Student: The site on this target, a DUF4258 domain-containing protein from the Patescibacteria group, features a helix-borne phenylalanine with aromatic and positively charged neighbours. The binder is a nanobody, and both chains are numbered sequentially.

Target: MAKFIQSANLFEVRSVLGKNIRTTKRYWEFIVKFKHAELENKLPEVLKTIQKAQFVYQDTEHKEIFLYYYKINKHWICAVCRHLSQDGFLVTAYLTAKSKRRGIKVWPKKK

Starting nanobody: QVQLQESGGGLVQAGGSLRLSCAASGNISSFDDMGWYRQAPGKEREFVAAIDHRGNTYYADSVKGRFTISRDNAKNTVYLQMNSLKPEDTAVYYCASEAEGYWGQGTQVTVSS

The predicted pose of the binder on its target:
Amino acid sequence: MAKFIQSANLFEVRSVLGKNIRTTKRYWEFIVKFKHAELENKLPEVLKTIQKAQFVYQDTEHKEIFLYYYKINKHWICAVCRHLSQDGFLVTAYLTAKSKRRGIKVWPKKK
Amino acid sequence: QVQLQESGGGLVQAGGSLRLSCAASGNISSFDDMGWYRQAPGKEREFVAAIDHRGNTYYADSVKGRFTISRDNAKNTVYLQMNSLKPEDTAVYYCASEAEGYWGQGTQVTVSS
């Protein structure tokens, strides 16, 4: 039987889409150690990307997956988040030269 | 809500093998990383292994070469194959979706000398 145990250093921000997105210090350290060392010490910038994204795309194959983009200097940060019914969480993040990926642009709002 | 159920723990002699299973139910995305953590009495919970949505695997240094994590997405199940077990591997092993914050109840692994 599953048991919910929340990590001590929880971080939560409200995204441009109005969704509360969370992550933990332990999970962030896993991302930096094993996946994206270039993001060491950049958790504030990743959280800002979620809060103030210039563009957000919804993945077409996994409709719960949203890609938040924010430009910092000559690079973009992409924060990949999974939206749930009440909240959401950070799946991964990375630096990229491109602000677009496959998906439907959902931010900024049209019209 | 996510439900995680571990199985496969038990008592084994040093040098032996065990295979842990974690059956997941509920709204689990294939994008979620799944992992195994362990906790010995009086110690902090520590990372053991993880597998991501592309199938890449990650291991703590203490288990590298002895443990193998794998995933069967059709069964929503994650496995931890533990070979060459040592008494210091004795712990409660937890399956987790750390990113989402859900953990199983744990399964005891005891390695006797």

Tutor: That is the target's Phe30, near Tyr27, Phe34, Arg26 and Lys35. Every structure here is predicted, and every verdict on binding is computed from those structures, not measured. Each round is compared with the parent, the best design so far.

Student: Does Tyr59Leu disrupt the binder's association with the target?

Tutor: No, predicted association is unaffected. This CDR2 tyrosine only grazes the target's Phe34, and leucine makes no lasting contact, so little is at stake. The parent stays.

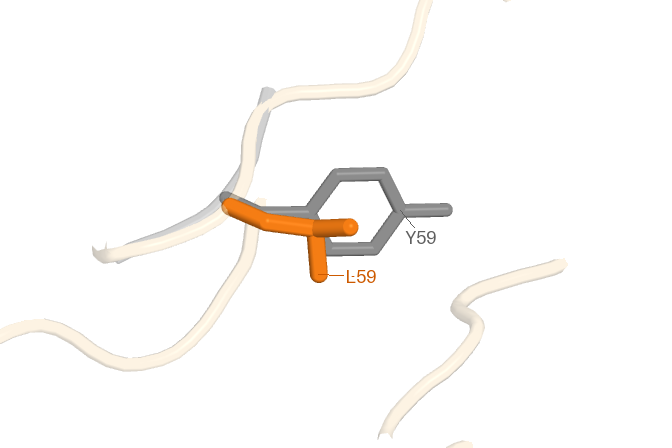
Tyr59Leu, with the old side chain gray and the new one orange; target residues, blue in these close-ups, are too distant to appear. These views use one predicted model apiece and draw its polar contacts as dashes; the text goes by what most predictions agree on, which may be fewer bonds.

Student: Does Tyr58Arg weaken the interaction?

Tutor: Yes, it is predicted to, so the parent stays. In CDR2, Tyr58 lies against the target's Phe30, Phe34 and Lys35. With arginine the model cannot place the binder reliably. Losing a ring and bringing positive charge near a lysine could both hurt.

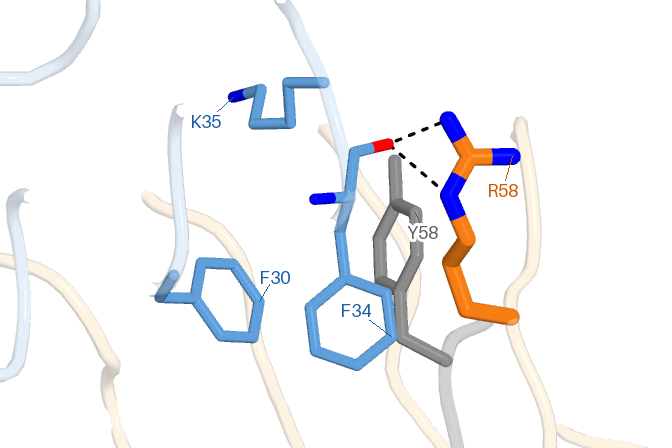
Tyr58Arg with the target's Phe30, Phe34 and Lys35.

Student: What happens to affinity with Ser30Phe?

Tutor: Predicted affinity holds steady. In CDR1, serine just brushes the target's His62, while phenylalanine rests against it. The added contact apparently earns nothing, and serine stays.

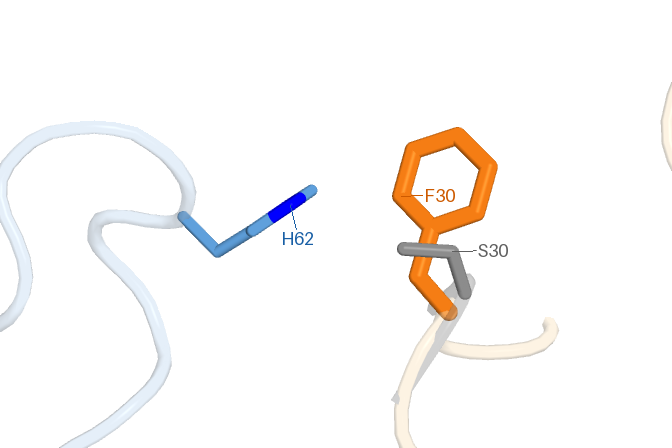
Ser30Phe with the target's His62.

Student: Should I prioritize Asp52Tyr?

Tutor: Not on this parent; predicted binding falls. The CDR2 aspartate barely reaches the target's Lys35. Tyrosine packs against Phe30 and Lys35, but the binder shifts and its Glu100 loses a backbone hydrogen bond to the target's Arg22. That may outweigh the new packing.

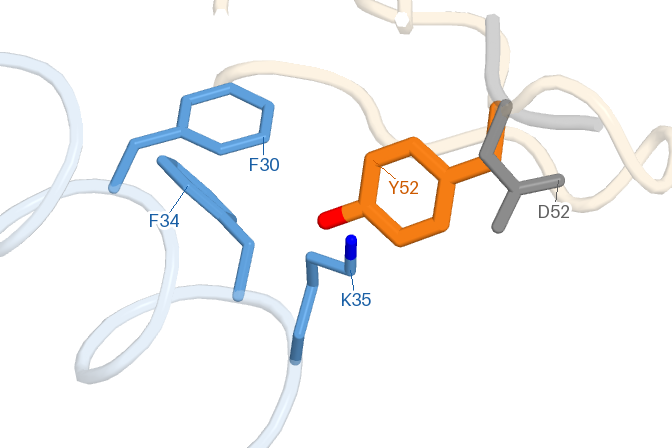
Asp52Tyr with the target's Phe30, Phe34 and Lys35.

Student: Would you keep Ser29Ala or drop it?

Tutor: Either way; modelled binding doesn't shift. Alanine preserves this CDR1 position's contact with the target's Arg82 but gives up a hydrogen bond to Glu64, which therefore seems dispensable. The parent is unchanged.

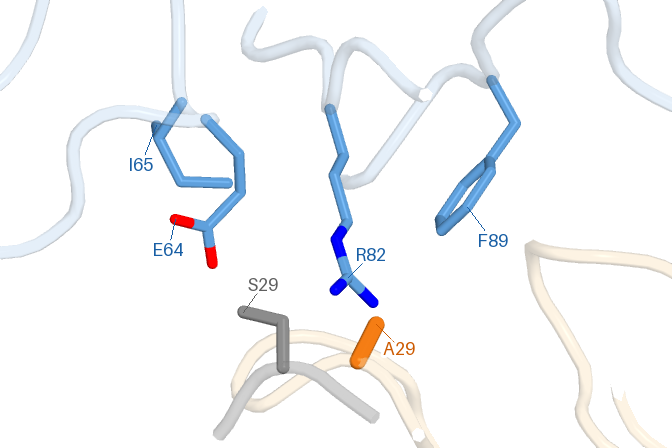
Ser29Ala with the target's Glu64, Ile65, Arg82 and Phe89.

Student: Does Glu98Met disrupt association?

Tutor: No, predicted association is strongly promoted, and this becomes the parent. The CDR3 glutamate touches the target's Tyr27 and Arg26, forming a salt bridge with the latter. Methionine trades Arg26 for Phe30 and keeps Tyr27. A flexible, nonpolar chain probably suits those rings better than a carboxylate, which is costly to strip of water.

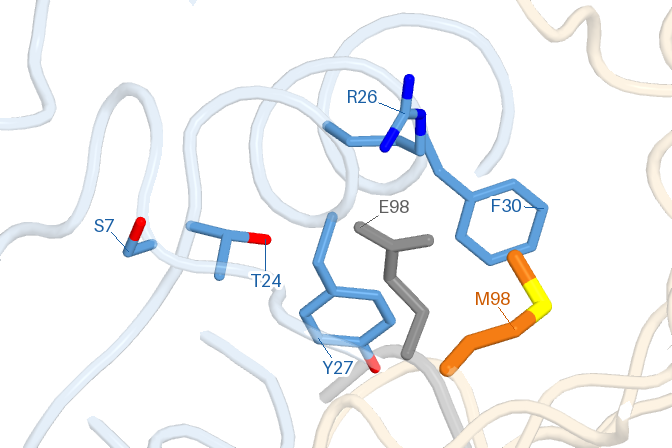
Glu98Met with target residues including Arg26, Tyr27 and Phe30.

Student: Does Asn27Ile weaken the interaction?

Tutor: No, it is essentially unaffected in the prediction. The CDR1 asparagine only skims the target's Arg82, and isoleucine finds no steady partner. Asparagine stays.

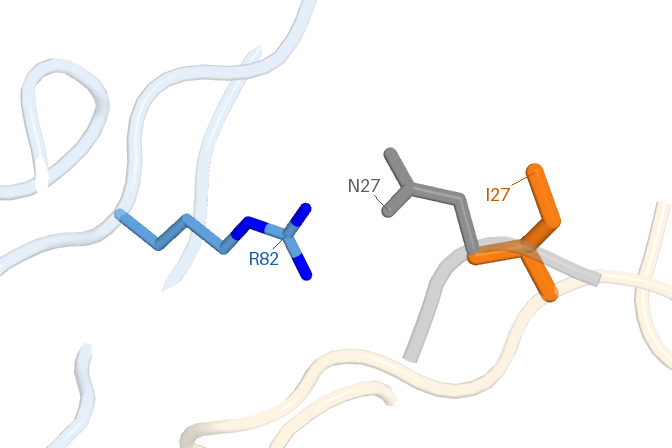
Asn27Ile with the target's Arg82.

Student: What happens to affinity with Glu100Pro?

Tutor: Computed affinity holds steady, so the parent stands. Like glutamate, proline at this CDR3 position packs against the target's Phe89 and hydrogen-bonds to Arg22 through its backbone, so the charge seems unnecessary here. Meanwhile the target's Arg82 gains a salt bridge with the binder's Asp32 and loses contact with Ser29.

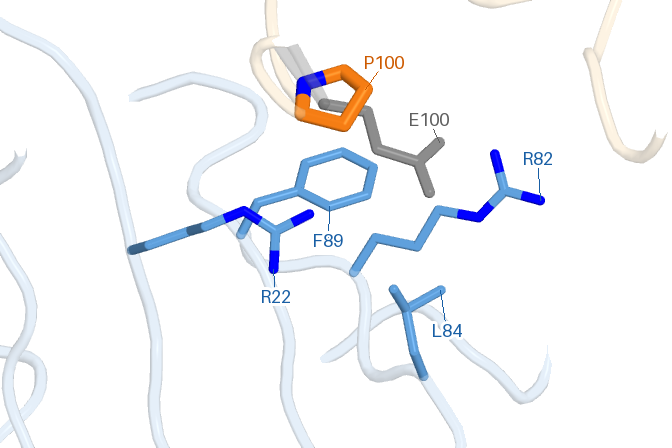
Glu100Pro with the target's Arg22, Arg82, Leu84 and Phe89.

Student: Should I prioritize Ile28Val?

Tutor: No particular reason; predicted binding is unchanged. Both side chains at this CDR1 position barely meet the target's Arg82. The binder's Arg45 gains a backbone hydrogen bond to the target's Arg26, without evident benefit. Isoleucine stays.

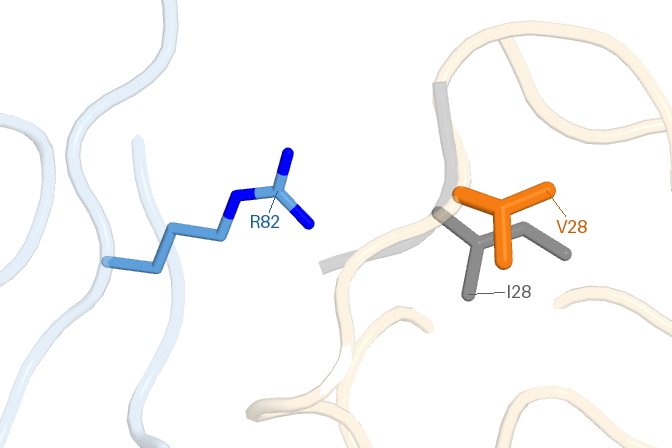
Ile28Val with the target's Arg82.

Student: Would you keep Asp33Leu or drop it?

Tutor: Keep it as the new parent; predicted binding improves. The CDR1 aspartate hydrogen-bonds to the target's Tyr27 and forms a salt bridge with Lys35. Leucine instead packs against Tyr27 and Phe30, and the binder repositions. Its framework now holds the target's Arg26 through a Glu44 salt bridge and hydrogen bonds from Tyr37 and the Arg45 backbone. The binder's Asp52 loses a salt bridge to Lys35, and Ser29 and Phe31 each lose a contact. Both the nonpolar packing and the hold on Arg26 plausibly contribute.

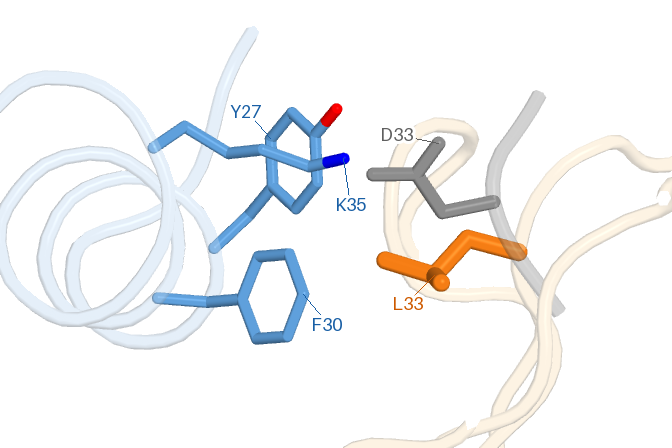
Asp33Leu with the target's Tyr27, Phe30 and Lys35.

Student: Does Tyr58Phe disrupt association?

Tutor: No, modelled association is unaffected. In this parent, Tyr58 also hydrogen-bonds to the target's Lys35. Phenylalanine loses that bond but still lies against Phe30, Phe34 and Lys35, suggesting that the ring matters more than the hydroxyl. Tyrosine stays.

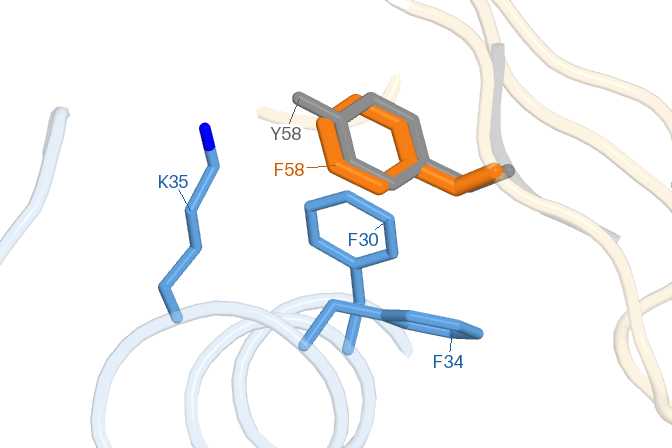
Tyr58Phe with the target's Phe30, Phe34 and Lys35.

Student: Does Glu100Ile weaken the interaction?

Tutor: Yes, the predicted interaction weakens, so glutamate stays. Isoleucine still meets the target's Phe89, but the backbone bond to Arg22 disappears, as do the links from the binder's Tyr37 and Glu44 to Arg26. Branching close to the backbone may unsettle the loop.

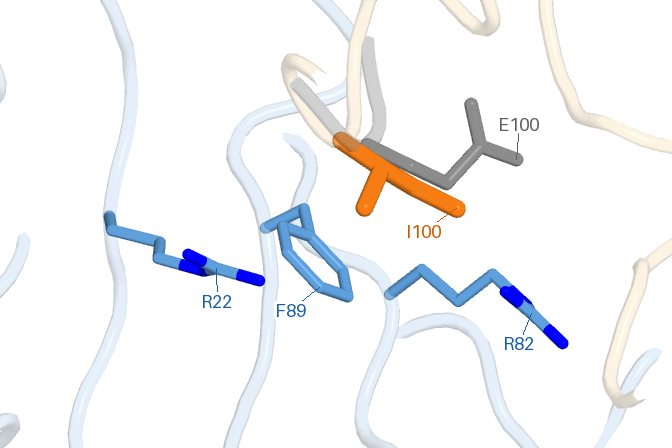
Glu100Ile with the target's Arg22, Arg82 and Phe89.

Student: What happens to affinity with Tyr58Met?

Tutor: Predicted affinity falls, and the parent stands. Methionine reaches the target's Phe30 and Phe34 but not Lys35. The binder's Tyr37 and Glu44 again release Arg26, though its Trp103 picks up the target's Ile5. Since phenylalanine is tolerated, this position seems to need a flat ring, beyond simple nonpolar bulk.

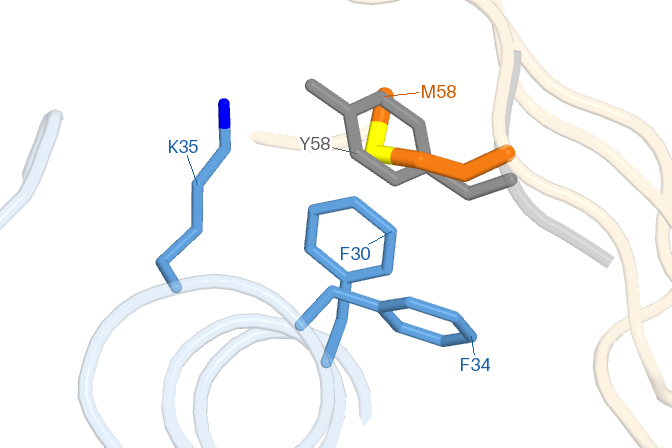
Tyr58Met with the target's Phe30, Phe34 and Lys35.

Student: Should I prioritize Met98Trp?

Tutor: No, deprioritize it; predicted binding falls sharply. Tryptophan contacts the target's Tyr27 and Phe30 just as methionine does, but the binder's Tyr37, Glu44 and Arg45 all lose their bonds to Arg26. New contacts from its Ser29 and Phe31 don't compensate. The rigid double ring is probably too large to let the binder sit as before.

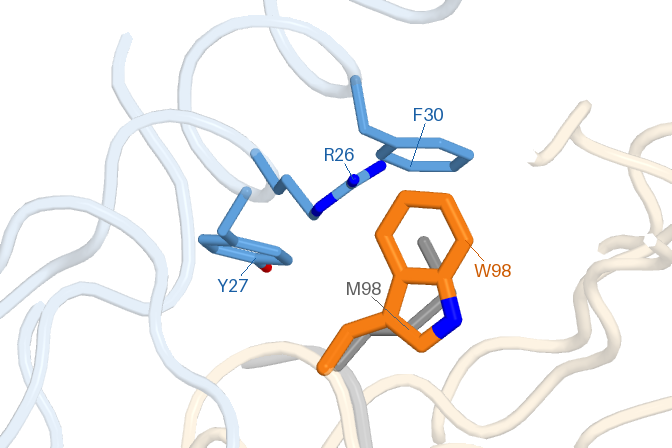
Met98Trp with the target's Arg26, Tyr27 and Phe30.

Student: Would you keep Glu100Val or drop it?

Tutor: Drop it; computed binding suffers. Valine retains both the Phe89 contact and the backbone bond to Arg22 on the target, so its own contacts don't explain the decline. Elsewhere, the binder's Ser29 regains Arg82, but Tyr102 loses a hydrogen bond to Arg22, and Tyr37 and Glu44 let go of Arg26. Valine branches as isoleucine does, which may be their shared problem, although the tolerated proline belongs to an earlier parent.

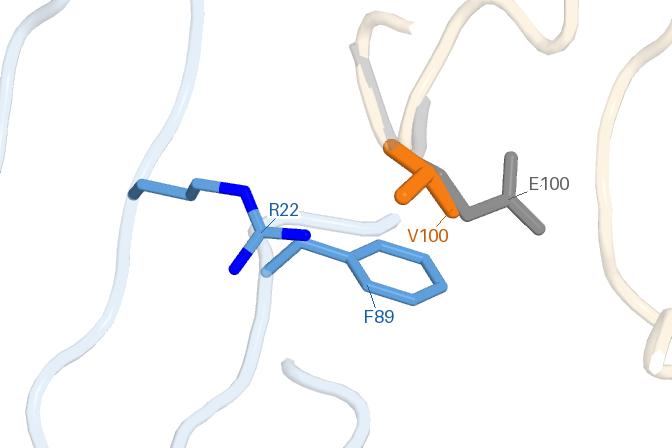
Glu100Val with the target's Arg22 and Phe89.

Student: Does Asp52Tyr disrupt association on the current parent?

Tutor: No, predicted association is promoted, and the substitution is carried forward. The aspartate now has no steady partner. Tyrosine lightly touches the target's Phe30 and Lys35, the binder shifts, and its Tyr58 stops packing against Lys35. Such slim contacts don't explain the gain well. Still, the same substitution is unfavorable before Met98 and Leu33 arrive, so its effect appears to depend on its surroundings.

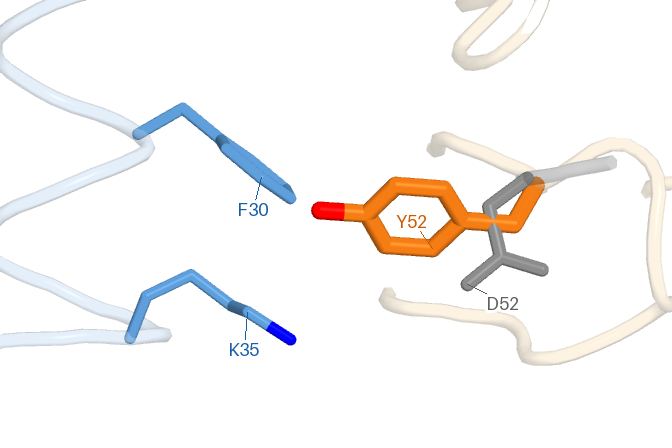
Asp52Tyr on the later parent, with the target's Phe30 and Lys35.

Student: Which design comes out best overall?

Tutor: The one combining Glu98Met, Asp33Leu and Asp52Tyr. Its interface is confidently modelled, and it is predicted to bind far better than the starting nanobody.

Final nanobody: QVQLQESGGGLVQAGGSLRLSCAASGNISSFDLMGWYRQAPGKEREFVAAIYHRGNTYYADSVKGRFTISRDNAKNTVYLQMNSLKPEDTAVYYCASMAEGYWGQGTQVTVSS

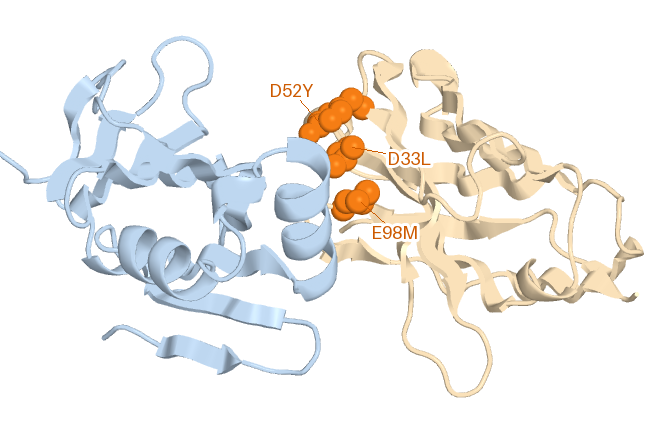
The final complex, with the target pale blue, the binder pale orange and the substituted side chains as orange spheres.

Student: So what does this target want from a binder?

Tutor: The predictions favor nonpolar cover for its Tyr27, Phe30 and Phe34, even at the price of salt bridges. On the binder, that means methionine at 98, leucine at 33 and an aromatic ring at 58, supported by Phe47, Ala50 and Ala99. Tyrosine at 52 helps only in the design already carrying Met98 and Leu33.

Around that patch, they favor polar partners for the target's arginines: the binder's Glu44 and Arg45 backbone for Arg26, and its Tyr102 and position 100 backbone for Arg22. The substitutions at binder positions 27 to 30 and 59 make little difference. The predictions argue against acidic side chains at 33 and 98, tryptophan at 98, arginine or methionine at 58, and valine or isoleucine at 100.